Side-chain chemistry of a minibinder against ribosomal protein uS15

The small ribosomal subunit protein uS15 of Prochlorococcus marinus subsp. pastoris presents a mixed surface, with leucines and isoleucines lying among lysines and arginines. A partner must cover the nonpolar groups while accommodating the charges beside them. The partner examined here is an 89-residue helical minibinder. All structures are computational predictions, and all outcomes are calculated from the modelled interface rather than measured.

Target sequence: MTLDTAEKQKLIESHQVHATDTGSVEVQVAMLSERISKLSDHLQGNIHDYASRQGLLKMIGKRKRLLSYIKGKNPQNYQDLIKKIGIRG

Starting binder sequence: GEEDEEDDEAFDKAIKQLRKRMKGKIAEAKANPKGKEAAKNFTDEEVDEVFDEFEEDRKNGNKEEGAEDYKDLKLLVDIAAKALKEILQ

The two are predicted to dock like this:
């Protein structure tokens, strides 16, 4: 009768997985960067997939917002993130 | 660094030119009956929202990312241009 793994995960997620939480935001930026790259490749062969093109537009804008947020909250984390991802430079 | 102010102005100009190019591609697509579907998800408003995000961030002092900002926005413009080229063929 102890807290199960799912209950502990929910508690952790309520602390970490948050749209404005910098830890979760760094993960989102890394995932967005991967998705942007793959979606760009997809669109090279599927140029008429206009829904995916709109998704790319939105992901690039969202990544910019998240990067600006991280930089304002924790400049060191921002610098570490852009070096780790390698998408800028 | 600090002596890169002319590069900052060059990136500001280049980003503004990318916006103009994107809007031109949208207008060109709208002028062709087969292009209206392609232009549906790249409205002037959606383009302005994303470009405004990038330009506002640079105005707030985040100018060291000019090359990366240009690369992100150019990706969107290139995809739109390729889609229009295929529609017109």
């Amino acid at each position: 009768m102890t807290l199960d793994t799912a209950e502990k995960q929910k508690l952790i997620e309520s602390h970490q997985v948050h749209a404005t939480d910098t830890g979760s935001v760094e993960v989102q930026v890394a995932m967005l960067s991967e998705r942007i790259s793959k979606l760009s490749d997809h669109l090279q062969g599927n140029i008429h997939d206009y829904a995916s093109r709109q998704g790319l537009l939105k992901m690039i804008g969202k990544r910019k917002r998240l990067l600006s947020y991280i930089k304002g909250k924790n400049p060191q984390n921002y610098q570490d993130l852009i070096k780790k991802i390698g998408i800028r430079g | 660094g600090e002596e890169d102010e002319e590069d900052d102005e060059a990136f500001d100009k280049a980003i503004k030119q990318l916006r103009k190019r994107m809007k031109g591609k949208i207008a060109e697509a709208k002028a062709n009956p087969k292009g209206k579907e392609a232009a549906k998800n790249f409205t002037d408003e959606e383009v302005d929202e994303v470009f405004d995000e990038f330009e506002e961030d640079r105005k707030n002092g985040n100018k060291e990312e000019g090359a990366e900002d240009y690369k992100d926005l150019k990706l969107l413009v290139d995809i739109a241009a390729k889609a229009l080229k295929e529609i017109l063929q």

Each trial mutates the reference, the best binder so far, which is initially the starting sequence.

The model suggests that V50Y leaves affinity for the target much lower than before. Val50, in the binder's third helix, rests against the target's Leu57. The variant has no reliably predicted pose, so it is only an inference that the aromatic ring is too large for this space.

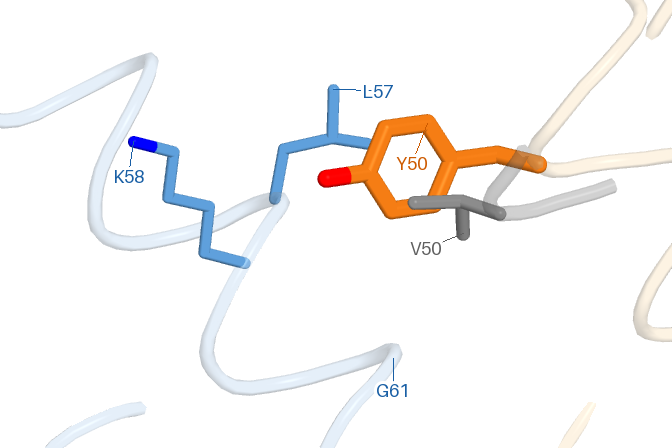
V50Y beside target Leu57, Lys58 and Gly61, with the old side chain gray, the new one orange and target residues blue. Only one of the repeated predictions is pictured each time, with dashes for its possible hydrogen bonds; a bond that most other predictions lack is treated as absent in the text.

Were the binder to take on V50Y+E53D+E68I, the predicted result would be a large loss of binding. Besides Val50, this replaces binder Glu53 and Glu68, which lie against target Arg65 and Arg88 respectively. No dependable pose emerges, and since V50Y is damaging alone, the other mutations cannot be judged here.

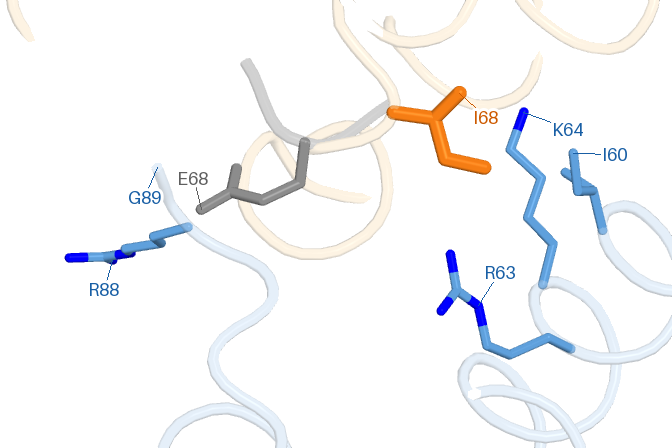
E68I from the triple mutant, with target Arg63, Lys64 and Arg88.

The binder with D57S is predicted to bind about as avidly as the reference. Asp57, in the third helix, forms a salt bridge with target Lys64 and a hydrogen bond with target Ser68, whereas serine scarcely reaches either. New contacts elsewhere may compensate, and the binder's Glu65 and Asp69 also pair with that lysine in the reference.

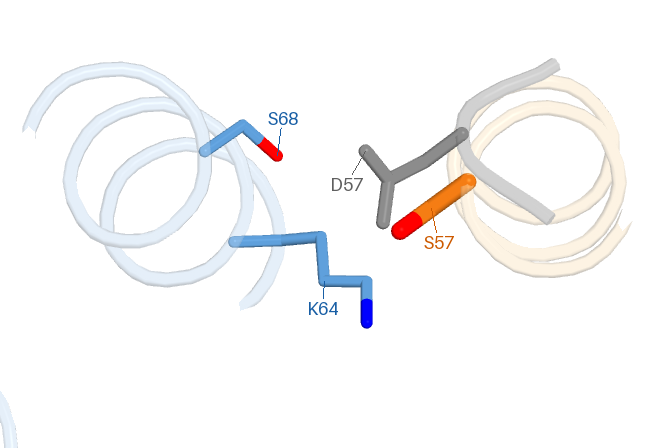
D57S with target Lys64 and Ser68.

With E86Q, the binder is expected to bind about as tightly. Near the end of the fourth helix, the glutamine keeps the glutamate's contact with target Ile47 and adds a hydrogen bond to target His48. The negative charge appears dispensable.

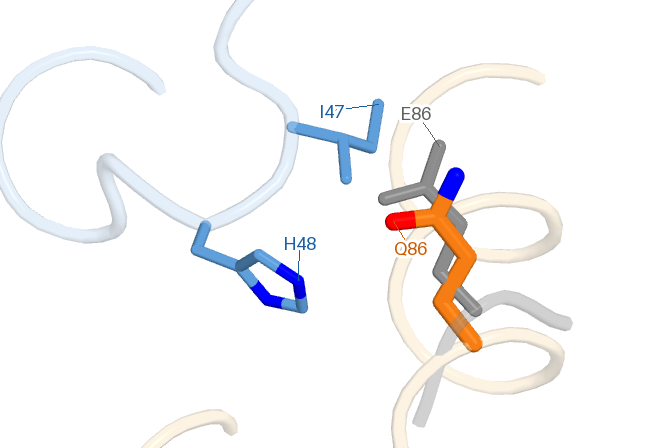
E86Q with target Ile47 and His48.

Relative to the reference, E68I alone makes the predicted interaction much weaker. Glu68, in the fourth helix, lies against target Arg88, and the isoleucine variant cannot be placed with confidence. An acid plausibly suits these basic surroundings even without a modelled salt bridge.

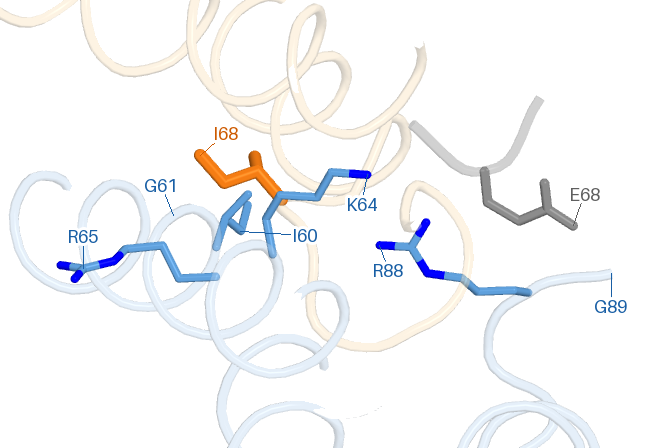
E68I laid onto the earlier design's pose, near target Lys64, Arg65 and Arg88.

The model suggests that K82E leaves affinity roughly where it was. Lys82, in the fourth helix, hydrogen-bonds to the backbone of target Gln44 and touches target Ile47. Glutamate retains only the latter contact, so neither the bond nor the sign of the charge seems essential.

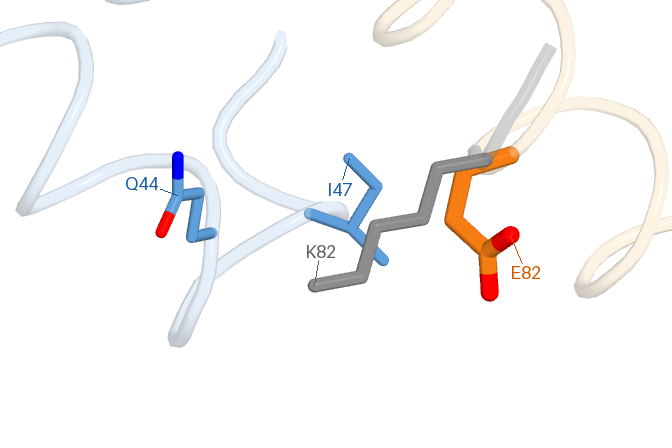
K82E with target Gln44 and Ile47.

Were the binder to take on D69K, a severe loss of binding would be expected. Asp69, also in the fourth helix, forms salt bridges with target Lys64 and Arg88. The variant yields no trustworthy pose, probably because lysine turns attraction into repulsion. Charge reversal thus matters far more here than at binder position 82.

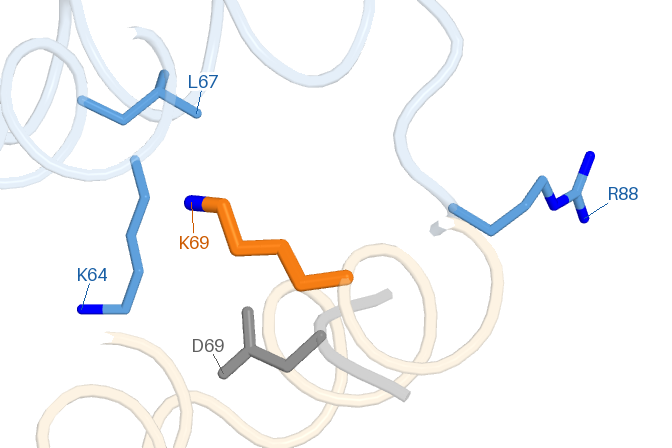
D69K with target Lys64, Leu67 and Arg88.

The binder with F54R should, by the model, bind about as avidly as the reference. Phe54, in the third helix, sits against target Ile60 and Lys64. Arginine still lies along the lysine and hydrogen-bonds to the backbone of Ile60, apparently an even exchange for the ring.

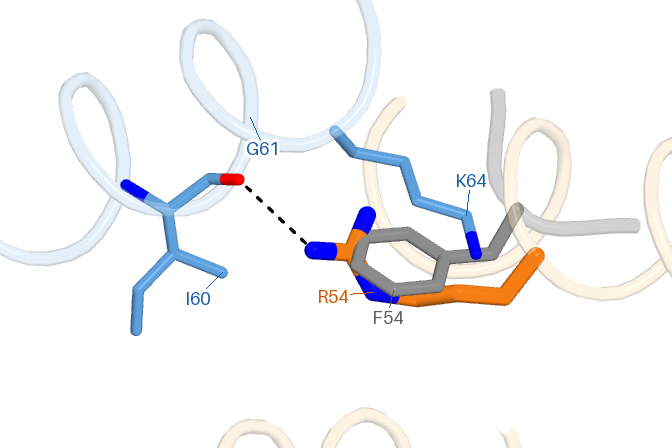
F54R with target Ile60, Gly61 and Lys64.

With L76E, the binder is expected to bind far less tightly. Leu76, midway along the fourth helix, nestles among target Leu56, Leu57 and Ile60. Glutamate keeps these neighbours and gains a hydrogen bond to the backbone of Leu57, but this probably cannot repay the cost of stripping water from a carboxylate. The binder's second helix also loses contacts with target Tyr50 and Arg53.

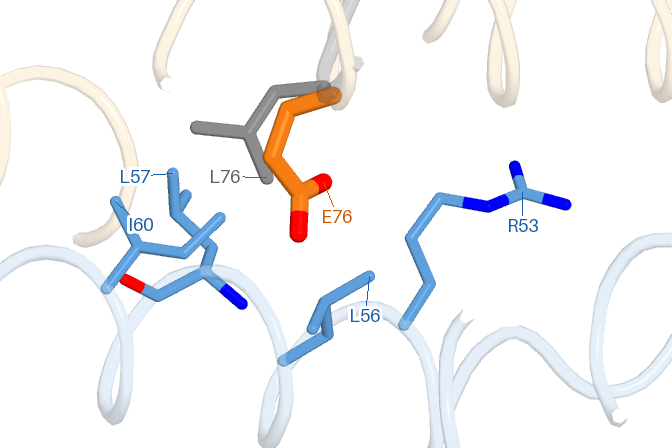
L76E with target Arg53, Leu56, Leu57 and Ile60.

Relative to the reference, E68L makes the modelled interaction much weaker. As with isoleucine, replacing the glutamate beside target Arg88 leaves the pose uncertain. The shared outcome points to loss of the polar, acidic group rather than to one particular side-chain shape.

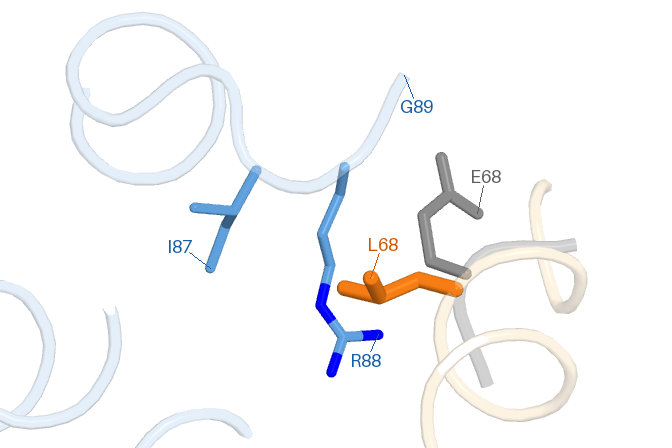
E68L laid onto the earlier design's pose, near target Ile87, Arg88 and Gly89.

The model suggests that E46L+E68L+L75Q leaves affinity far lower than before. In the reference, binder Glu46 hydrogen-bonds to target Gln54, and binder Leu75 covers target Ser40 and Leu56. No reliable complex is predicted, but E68L alone does as much, so the other mutations remain unassessed.

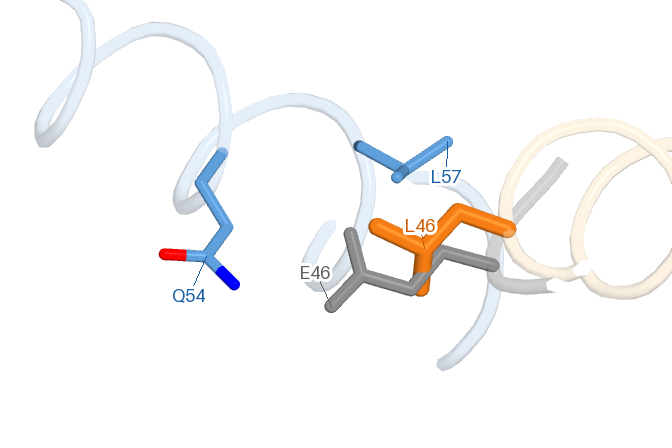
E46L from the triple mutant, laid onto the earlier design's pose, with target Gln54 and Leu57.

Were the binder to take on N41G+E46Q+E53L, the predicted result would be an improvement in binding. Glycine in the binder's loop gives up Asn41's hydrogen bond to the backbone of target Tyr50, and Gln46 gives up the bond to target Gln54. Leu53, in the third helix, extends the glutamate's contact with target Arg65 to Gly61 and Lys64. Nonpolar packing along the stems of these basic side chains could explain the gain, although no variant isolates it. The triple mutant becomes the reference.

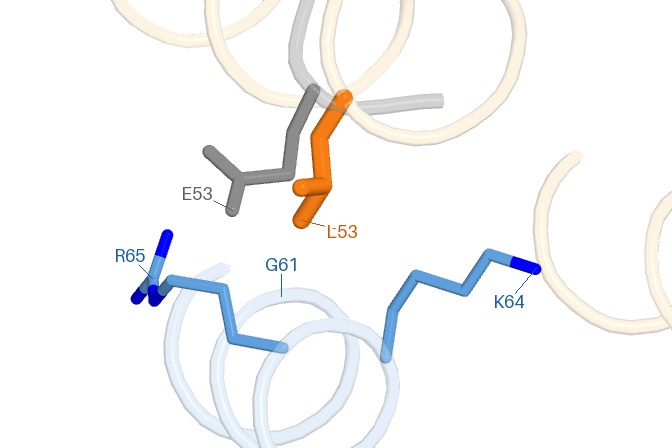
E53L from the triple mutant, with target Gly61, Lys64 and Arg65.

The binder with Q46W is predicted to bind less avidly than this reference. Gln46, in the third helix, only grazes target Gln54 and Leu57. Tryptophan presses against both, but binder Phe42 loses its hold on Leu57, suggesting that the new ring displaces a useful contact.

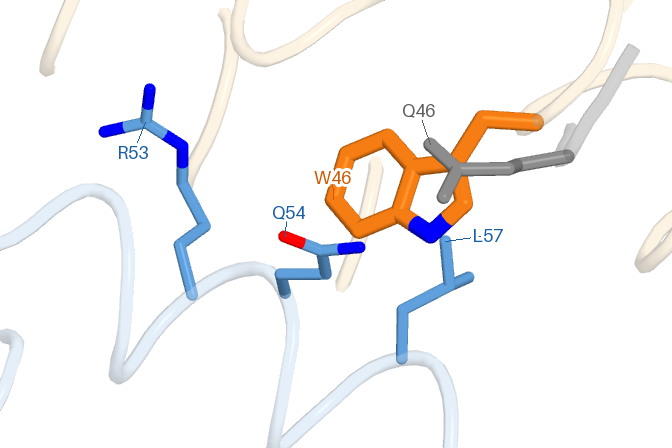
Q46W with target Arg53, Gln54 and Leu57.

With E64L, the binder is expected to bind less tightly. Early in the fourth helix, neither this reference's glutamate nor the leucine touches the target consistently, so the contacts offer no explanation. Longer-range attraction to the basic surface may contribute.

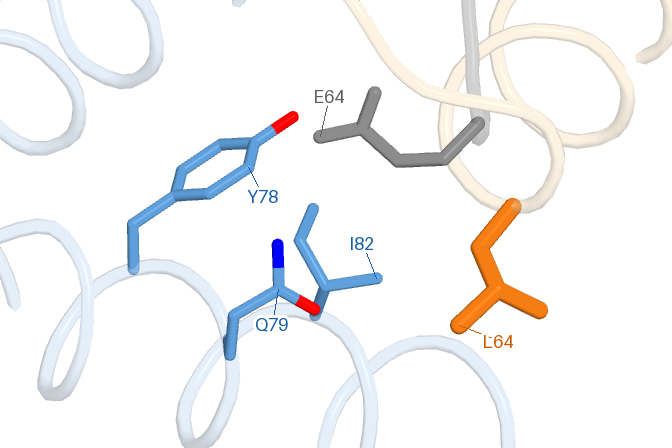
E64L with target Tyr78, Gln79 and Ile82.

Relative to the reference, D72V makes the predicted interaction much stronger. Asp72, in the fourth helix, touches target Ile60 and forms a salt bridge with target Arg63. Valine forfeits the bridge but remains on Ile60, presumably a better match than a partly buried charge. The interface also shifts: binder Glu64 reaches target Ile82 and the backbone of Gly89, binder Glu65 meets target Leu67, and binder Phe54 and Leu76 leave Ile60. The gain may therefore owe something to this resettling. D72V is carried into the reference.

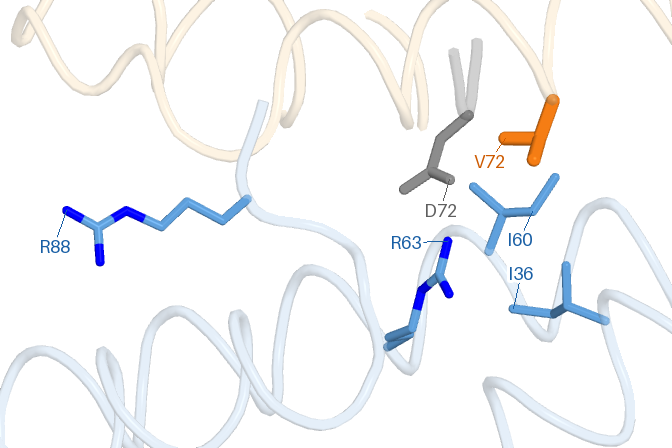
D72V with target Ile36, Ile60, Arg63 and Arg88.

The model suggests that A80I leaves affinity lower than before. Ala80, in the fourth helix, hardly touches target Arg53, whereas isoleucine lies against it. Farther away, binder Asn62 trades its hydrogen bond with target Lys71 for one with Tyr78. The added bulk may disturb the fit, though the contacts show no clear cause.

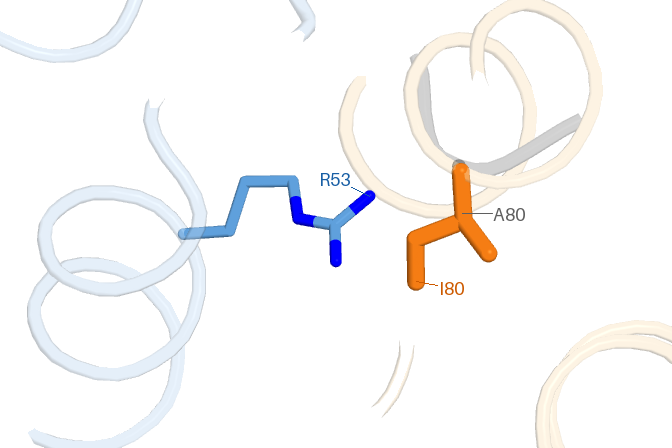
A80I with target Arg53.

Were the binder to take on A38F+Q46E+E65M, the expected result would be a loss of binding. Phe38, in the second helix, adds packing on target Arg53, and Glu46 restores the hydrogen bond to target Gln54. Met65, in the fourth helix, touches target Leu67 and Ile82 but lacks the glutamate's salt bridge with Lys64 and hydrogen bond with Tyr78. Those losses are a plausible cause, but the effects cannot be separated.

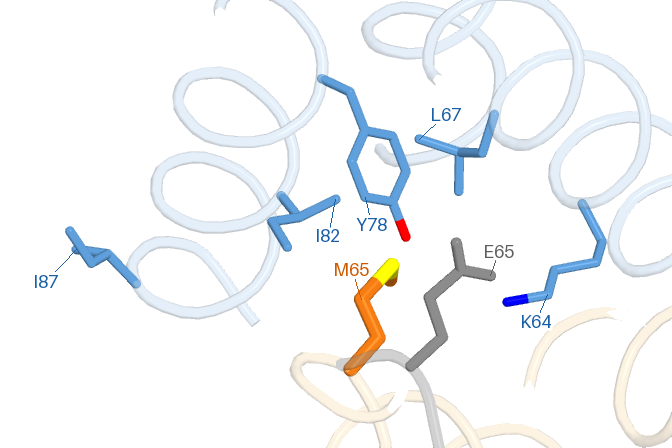
E65M from the triple mutant, with target Lys64, Leu67 and Tyr78.

The binder with A83S is predicted to bind about as avidly as the reference. Late in the fourth helix, serine preserves alanine's contact with target Ile47 and hydrogen-bonds to target His48 and Arg53. The backbone of binder Ala38 meanwhile loses its bond to Arg53, which may offset these additions.

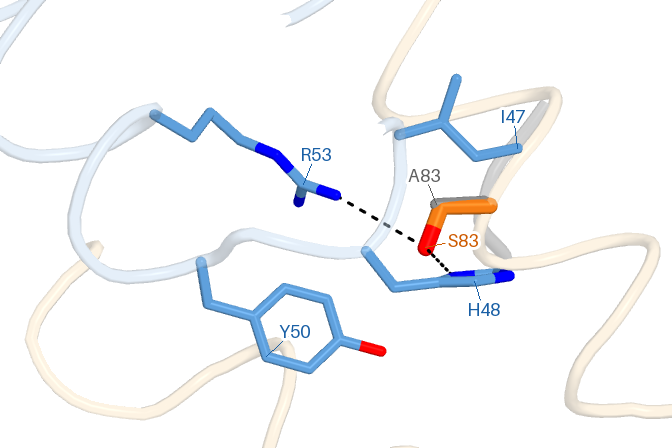
A83S with target Ile47, His48 and Arg53.

The best design overall carries N41G+E46Q+E53L+D72V. Its interface is confidently modelled, and it is predicted to bind far more strongly than the starting binder.

Final binder sequence: GEEDEEDDEAFDKAIKQLRKRMKGKIAEAKANPKGKEAAKGFTDEQVDEVFDLFEEDRKNGNKEEGAEDYKVLKLLVDIAAKALKEILQ

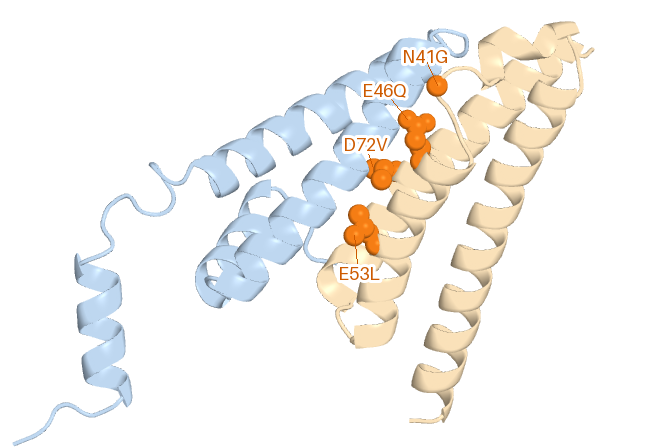
The final complex, with the target pale blue, the binder pale orange and side chains that differ from the start as orange spheres.

The predictions favor a nonpolar centre with acidic residues alongside it. The target's Leu56, Leu57 and Ile60 are best met by aliphatic side chains, here the binder's Val50, Val72 and Leu76. Binder Leu53 adds packing along target Lys64 and Arg65, although its benefit is seen only in combination. Acids are favored at binder positions 64, 68 and 69, and probably 65, which in the final model pair with target Lys71, Arg63 and Lys64. Binder positions 54, 57, 82, 83 and 86 tolerate the substitutions tried, and their extra hydrogen bonds bring no clear gain. The changes to avoid are added bulk at binder positions 46, 50 and 80, an acid at 72 or 76, a positive charge at 69, and nonpolar replacements at 64 or 68.